Mutating a Nanobody Against a Bacterial Nucleotidyltransferase Domain-Containing Protein

Target, a bacterial nucleotidyltransferase domain-containing protein: MKTQPTKAQQTNPGPGPADISPEEMEVYRASARRRRMVRLQEVEARYHRAWETARRAAALLKEKYGIRQVWVFGSLVRRERFHSRSDIDLAVPALDDKVWLRAVRDLLDLDPEFSIDLVELEHGSPSLRATVYEEGEEL

Starting nanobody, numbered sequentially along its chain: DVQLVESGGGLVQPGGSLRLSCAASESISGINYLAWYRQGPGEQRELVAVIHQDGHTIYADSVKGRFTISRDNAKNMVYLLMSNLRPEDTAVYYCNRNTGIPWGQGTQVTVSS

The predicted pose of the binder on its target:
Amino acid sequence: MKTQPTKAQQTNPGPGPADISPEEMEVYRASARRRRMVRLQEVEARYHRAWETARRAAALLKEKYGIRQVWVFGSLVRRERFHSRSDIDLAVPALDDKVWLRAVRDLLDLDPEFSIDLVELEHGSPSLRATVYEEGEEL
Amino acid sequence: DVQLVESGGGLVQPGGSLRLSCAASESISGINYLAWYRQGPGEQRELVAVIHQDGHTIYADSVKGRFTISRDNAKNMVYLLMSNLRPEDTAVYYCNRNTGIPWGQGTQVTVSS
């Protein structure tokens, strides 16, 4: 709702939203836009770092453990869902249990910025498998 | 976000048993896997036991045959039944849904005669 300033407003005890002039409201809006832009740039930078870490994780899985298929899924492949607290979601075919344990241990310490979830497709739900096959990106 | 709170630790003699509990603040039925980790004095944190969504379990060699992980989706609980405890099982035990951070406070298990 737009409000018109009045000549008598200087005696008001304190400002409320109804007492703010259109010019003062625009200052608040401009500041809010700047803060939002900074947050968006930070999320964009984090998104690129998340992809870098996902590729490092896939390389580790392939080179150290001989895993031939690694998919990224979730917010990394659905950029509109990626936000400041998004994890990295990786999927692989079922592994030997000891291999899976060692892989998870290595991923735990790979990058302190990101949590990496390593799921085995055969031990997940049918909806997880469908999501990975339909939307996932093989690395 | 799901919060996980560990409990059930204590002092126990070698050969004894304990059951650890991990209470979740929200439903755990959609979580792909839940795990117990431990960290002994001056040691690196190690993954101890895992339970996947389909009920598949995985154990570290050091605890296989002695520890049992289970989940109760209706109660939003994960358990670790520890039997035939040894002094080397002394550690702070952590429950987590991911391989990453943050870690909870954990629950201390001390195995000493």

All structures and changes in binding described here were predicted by computation, not measured.

1. With N98L in the binder's CDR3, predicted binding became far worse. N98 had hydrogen-bonded to target D87, whereas leucine lay against target W100 and V104. Backbone hydrogen bonds from binder D54 to target H123 and from binder I101 to target S115 disappeared, suggesting that, in this background, leucine unsettled contacts well beyond its own.

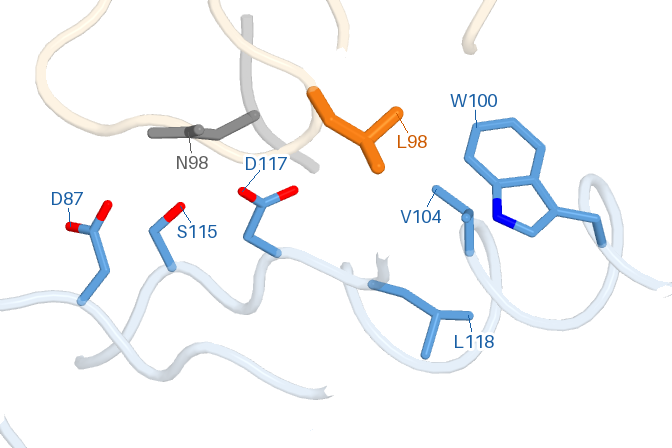
N98L near target D87, W100 and V104, with the old side chain gray, the new one orange and target residues blue. Here and below, any dashes link polar atoms that lie close in one sampled model; some don't hold up in repeat predictions, and the text doesn't count them.

2. After N32R in CDR1 and H52N in CDR2, the modelled interface was much less stable than that of the incumbent, still the starting design. N32 had rested on target V119 and L128, while H52 had touched target W100 and H123 and hydrogen-bonded to E120. The mutant could not be placed reliably, and neither mutation could be blamed individually.

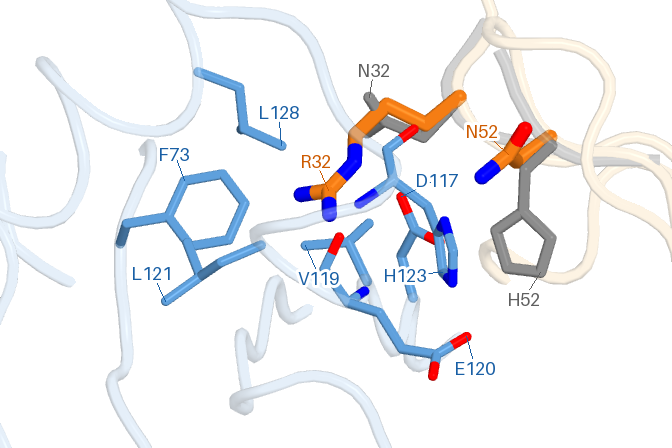
N32R and H52N overlaid on the earlier pose, near target V119, E120, H123 and L128.

3. Set against the incumbent, D54V in CDR2 was predicted to bind worse. Valine still touched target H123 but lost the aspartate's hydrogen bonding to it, including the link between backbones. A new contact between binder T99 and target L107 apparently could not replace this polar attachment.

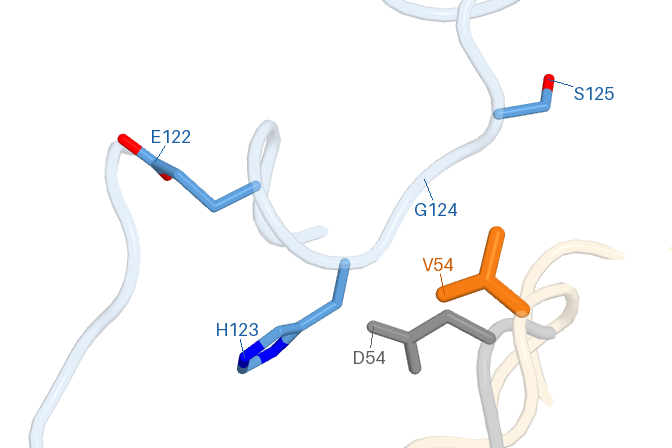
D54V beside target E122, H123, G124 and S125.

4. For predicted binding, the CDR2 pair Q53L and D54H was highly detrimental. Q53 had only grazed target H123, G124 and S125, while D54 had been hydrogen-bonded to H123. No dependable binding geometry emerged. Losing the aspartate was a plausible cause, although Q53L might have contributed.

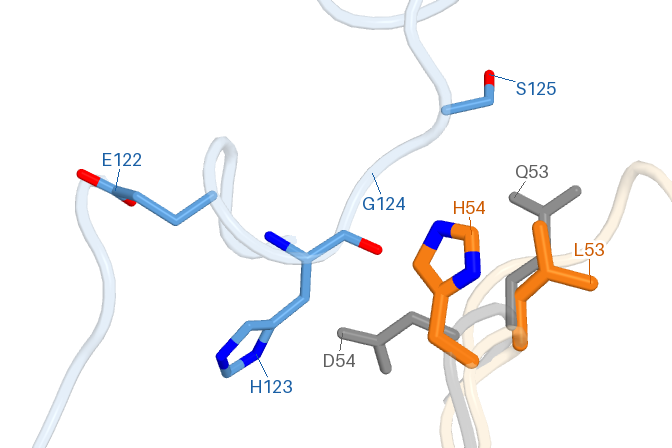
Q53L and D54H beside target H123, G124 and S125.

5. In silico, the affinity of the CDR2 mutant Y59M was on par with the incumbent's. Tyrosine and methionine alike only brushed target L101, so little seemed to depend on this side chain. Binder T99 lost contact with target V104 at no evident cost, and the mutation was not retained.

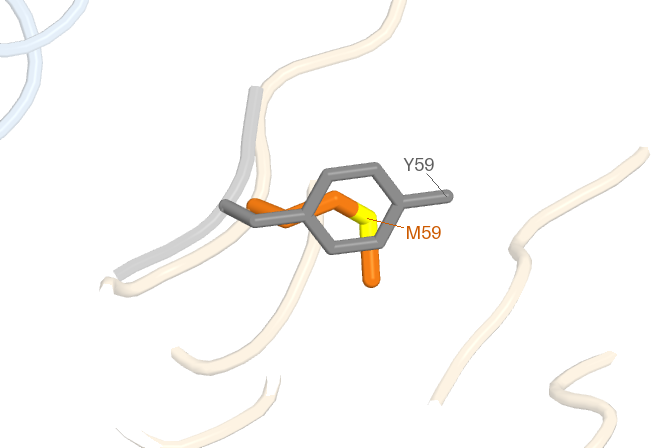
Y59M, with no target residue close enough to be drawn.

6. When it came to D54Y, predicted binding fell sharply. The aspartate's hydrogen bonds to target H123 gave way to a complex too uncertain to interpret. Valine, histidine and tyrosine had all featured in poorer mutants, suggesting that this site favored a small, polar hydrogen-bond acceptor.

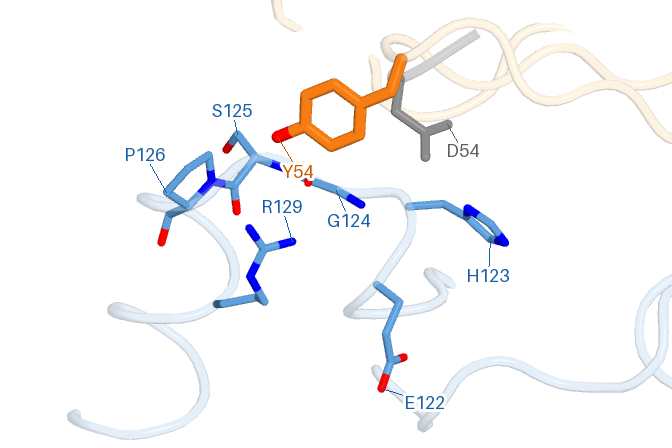
D54Y overlaid on the earlier pose, near target H123, G124 and S125.

7. The modelled interface after Y33R in CDR1 and N98R in CDR3 was less stable. Like the tyrosine, R33 lay against target W100, and it added a salt bridge to D117. R98 formed salt bridges with target D87 and D89. However, binder N32 left target V119, binder H52 left W100, and binder D54 lost its backbone bond to H123. The long arginines may have matched the acidic surface at the expense of fit elsewhere.

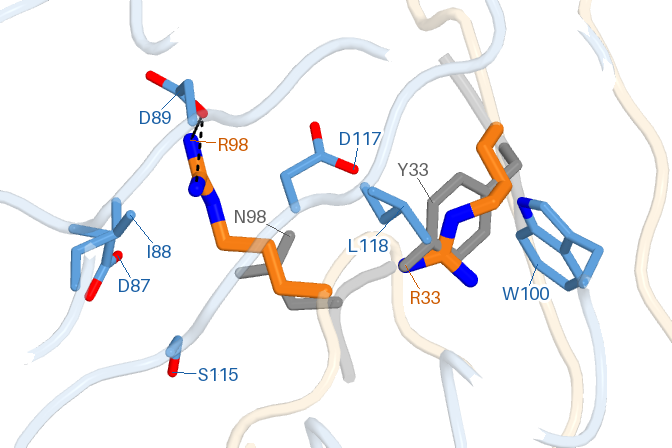
Y33R and N98R among target D87, D89, W100 and D117.

8. Compared with the incumbent, T57R in CDR2 with G100Y in CDR3 was computed to be about equivalent and was not kept. Position 57 remained at the fringe of target D97, and the new tyrosine, like the glycine, scarcely reached target S115. Binder N98 lost its hydrogen bond to target D87, hinting that this bond was dispensable.

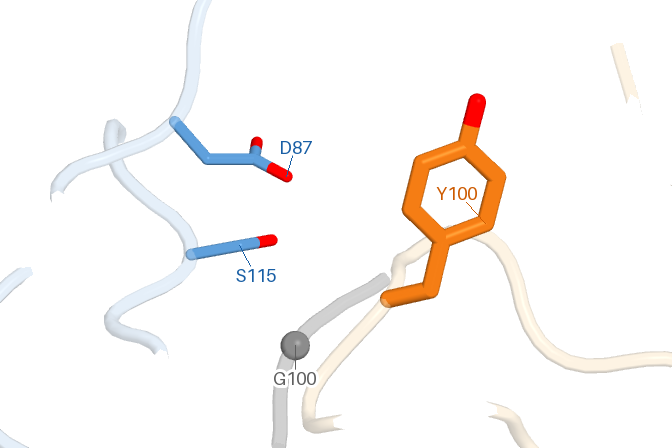
G100Y near target D87 and S115, with the old binder laid onto the new pose.

9. For predicted binding, Y33N was beneficial. Asparagine gave up the tyrosine's contact with target W100 but hydrogen-bonded to D117 and the backbone of L118, while binder framework residue L47 moved against W100. A short amide, able to donate and accept hydrogen bonds, seemed well suited to this target strand. The mutant became the incumbent.

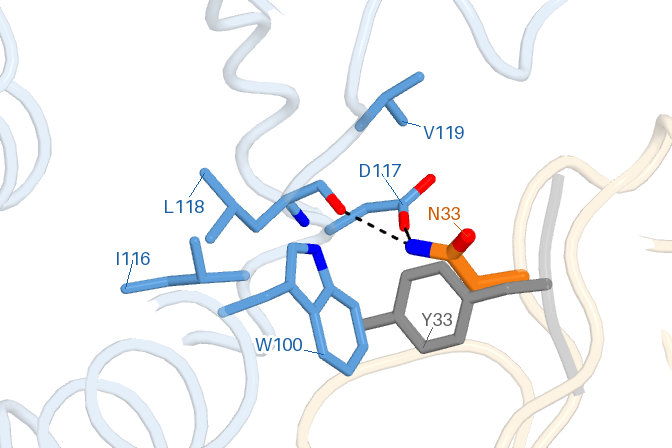
Y33N beside target W100, D117 and L118.

10. The computed affinity of the N98F mutant declined relative to the new incumbent. Phenylalanine lay against target D87, S115 and D117 without the asparagine's hydrogen bond to D87, and binder T99 lost its backbone pairing with target I116. The ring was probably a poor match for these polar neighbors.

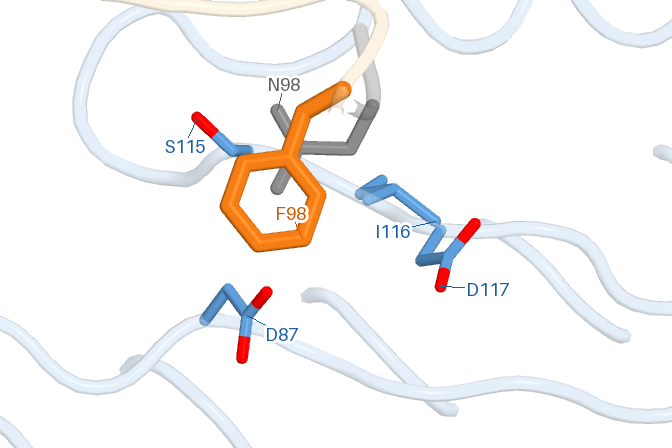
N98F near target D87, S115, I116 and D117.

11. With I58T in CDR2, predicted binding got worse. Isoleucine had spanned target D97, W100 and L101 on a helix, whereas threonine no longer reached W100. Binder N33 also lost its hydrogen bond to target D117. The larger, nonpolar side chain probably covered this helical face better.

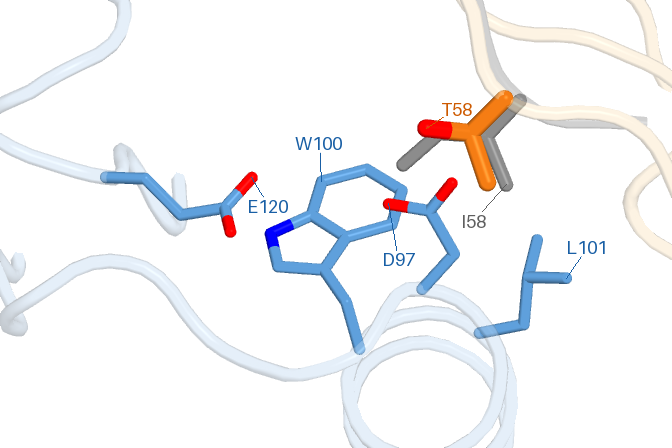
I58T against target D97, W100 and L101.

12. The interface after N32P was predicted to be more stable. In the incumbent, N32 touched only target V119, while proline reached both V119 and L128. Binder Q53 also settled against target G124 and S125. The nonpolar ring plausibly suited this hydrophobic patch and may have stiffened CDR1. N32P joined Y33N in the incumbent.

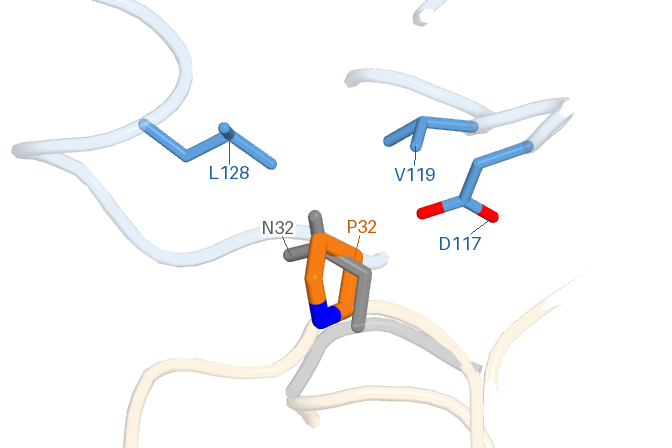
N32P beside target V119 and L128.

13. Against that incumbent, the CDR2 pair H56Y and I58T was predicted to be worse. Tyrosine preserved the histidine's hydrogen bond to target D97 and its contact with H123, but T58 again fell short of target W100. Since I58T had been unfavorable alone, it was the likelier cause, and the effect of H56Y remained unknown.

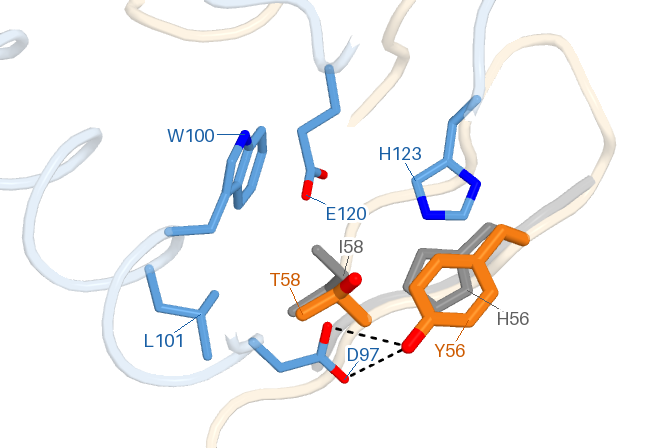
H56Y and I58T near target D97, W100, L101 and H123.

14. For predicted binding, N98L combined with G100V was beneficial. L98 exchanged the hydrogen bond to target D87 for nonpolar contact with W100 and V104. Where glycine had hardly met the target, V100 nestled against L108, F114 and S115 and bonded to S115 through its backbone. Binder T99 left target L107 and L108 and hydrogen-bonded to S115, while binder N33 replaced L47 against target W100.

Both mutations entered the incumbent. N98L had fared badly in the first mutant, so its effect probably depended on context. Valine may have secured CDR3, but it was never tested alone, and binder positions 32 and 33 had also changed since then.

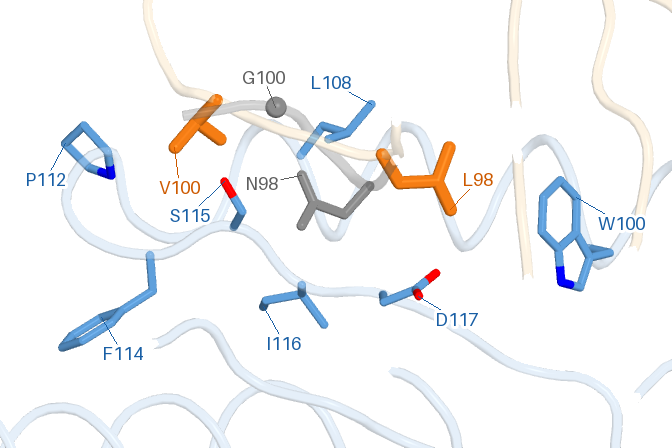
N98L and G100V near target W100, L108, F114 and S115.

15. In silico, the affinity of the mutant carrying H56L and V100E dropped far below the incumbent's, and no trustworthy pose was found. Leucine could not supply the histidine's hydrogen bond to target D97, and glutamate introduced a charge where valine had met target L108 and F114. Either change might have been responsible.

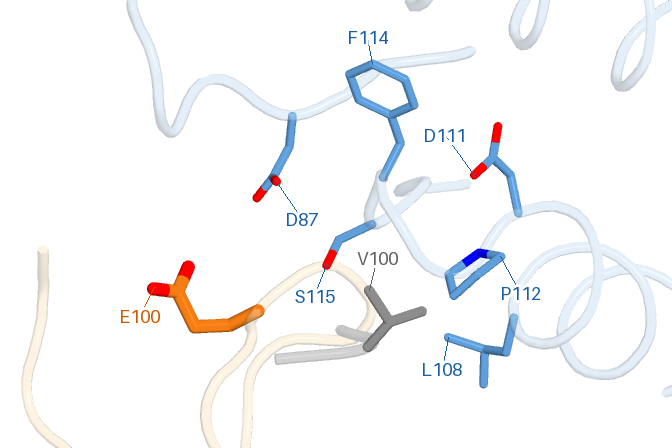
V100E overlaid on the earlier pose, near target L108, D111, F114 and S115.

16. When it came to N33H, predicted binding became far worse. Histidine kept the contact with target W100 and the bond to the L118 backbone, and it reached V119, but the hydrogen bond to D117 was lost. Binder T99 and V100 also lost their bonds to target S115. The bulkier ring may have disturbed a network that asparagine fitted closely.

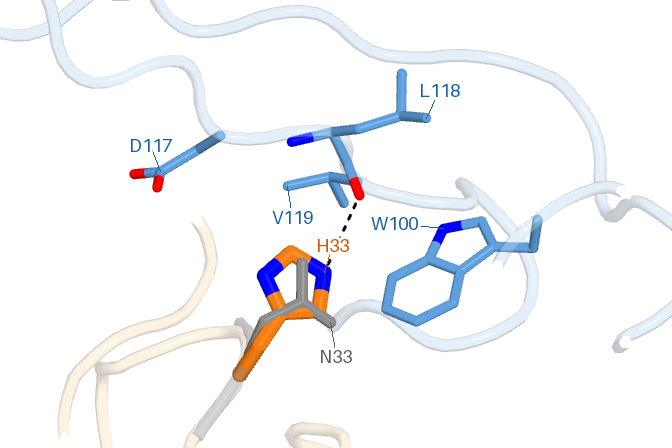
N33H beside target W100, D117, L118 and V119.

17. The modelled interface after Q53Y and T57W was less stable. Tyrosine lay on target G124 and S125 but lacked the hydrogen bond that Q53 now made to the S125 backbone. Tryptophan, like threonine, only skirted target D97. The lost bond offered a possible explanation, although the mutations were not separated. A salt bridge from binder D1 to target R85 also vanished, for no obvious local reason.

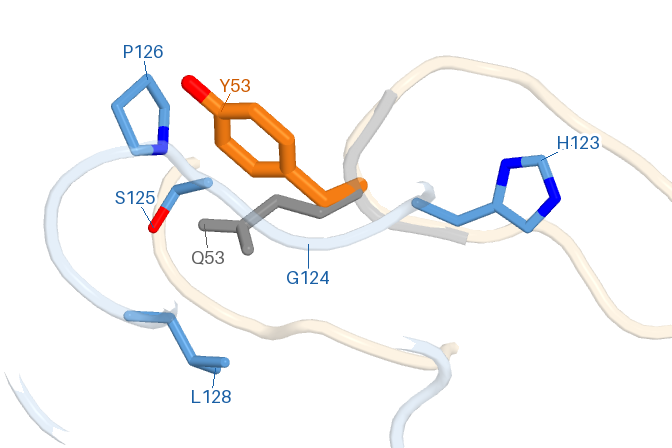
Q53Y near target H123, G124, S125 and P126.

18. Relative to the incumbent, Y59I was predicted to bind about equally well and was not adopted. Isoleucine made only glancing contact with target L101, as tyrosine and methionine had, consistent with a position at the margin of the interface.

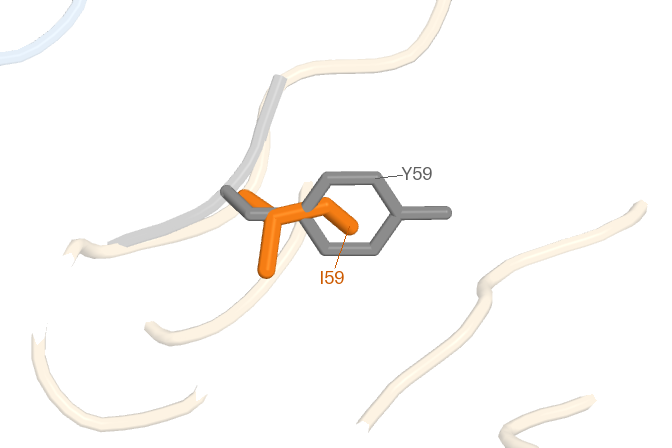
Y59I, with no target residue near enough to be drawn.

The best design overall was mutant 14, carrying N32P, Y33N, N98L and G100V. Its interface was modelled with confidence, and it was predicted to bind far better than the starting nanobody.

Final sequence: DVQLVESGGGLVQPGGSLRLSCAASESISGIPNLAWYRQGPGEQRELVAVIHQDGHTIYADSVKGRFTISRDNAKNMVYLLMSNLRPEDTAVYYCNRLTVIPWGQGTQVTVSS

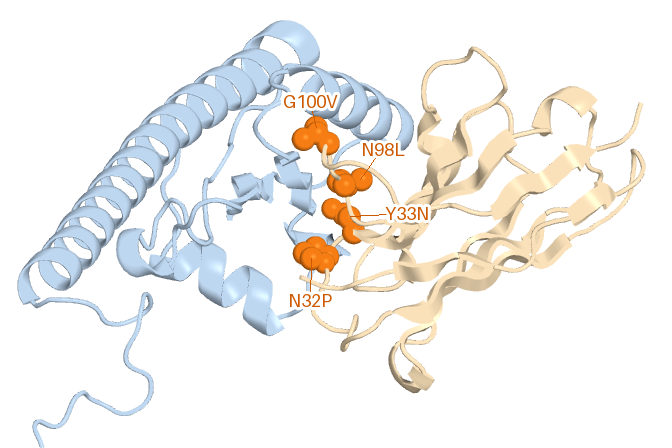
The final complex, with the target pale blue, the binder pale orange and side chains that differ from the start as orange spheres.

The predictions favored a binder that covered the target's hydrophobic patches with compact nonpolar side chains. Binder V50, I58 and L98 lay against the helix bearing target W100, P32 covered target V119 and L128, and V100 met target L108 and F114. Leucine at 98 was favored only alongside V100, in a binder already carrying P32 and N33.

Around these patches, the predictions favored well-placed hydrogen bonds: asparagine at binder 33 for target D117 and L118, aspartate at 54 for target H123, and T99 with the V100 backbone for target S115. Binder H52, Q53 and H56, bonded to target E120, S125 and D97 respectively, appeared worth keeping, although they were only ever mutated in pairs. Binder position 59, and probably 57, tolerated change without gain.

The predictions disfavored replacing binder D54, shortening I58 to threonine, and placing histidine at 33 or phenylalanine at 98. Arginine at 32, 33 or 98 and glutamate at 100 appeared only in poorer double mutants. Even new salt bridges brought no predicted benefit when established contacts were lost along with them.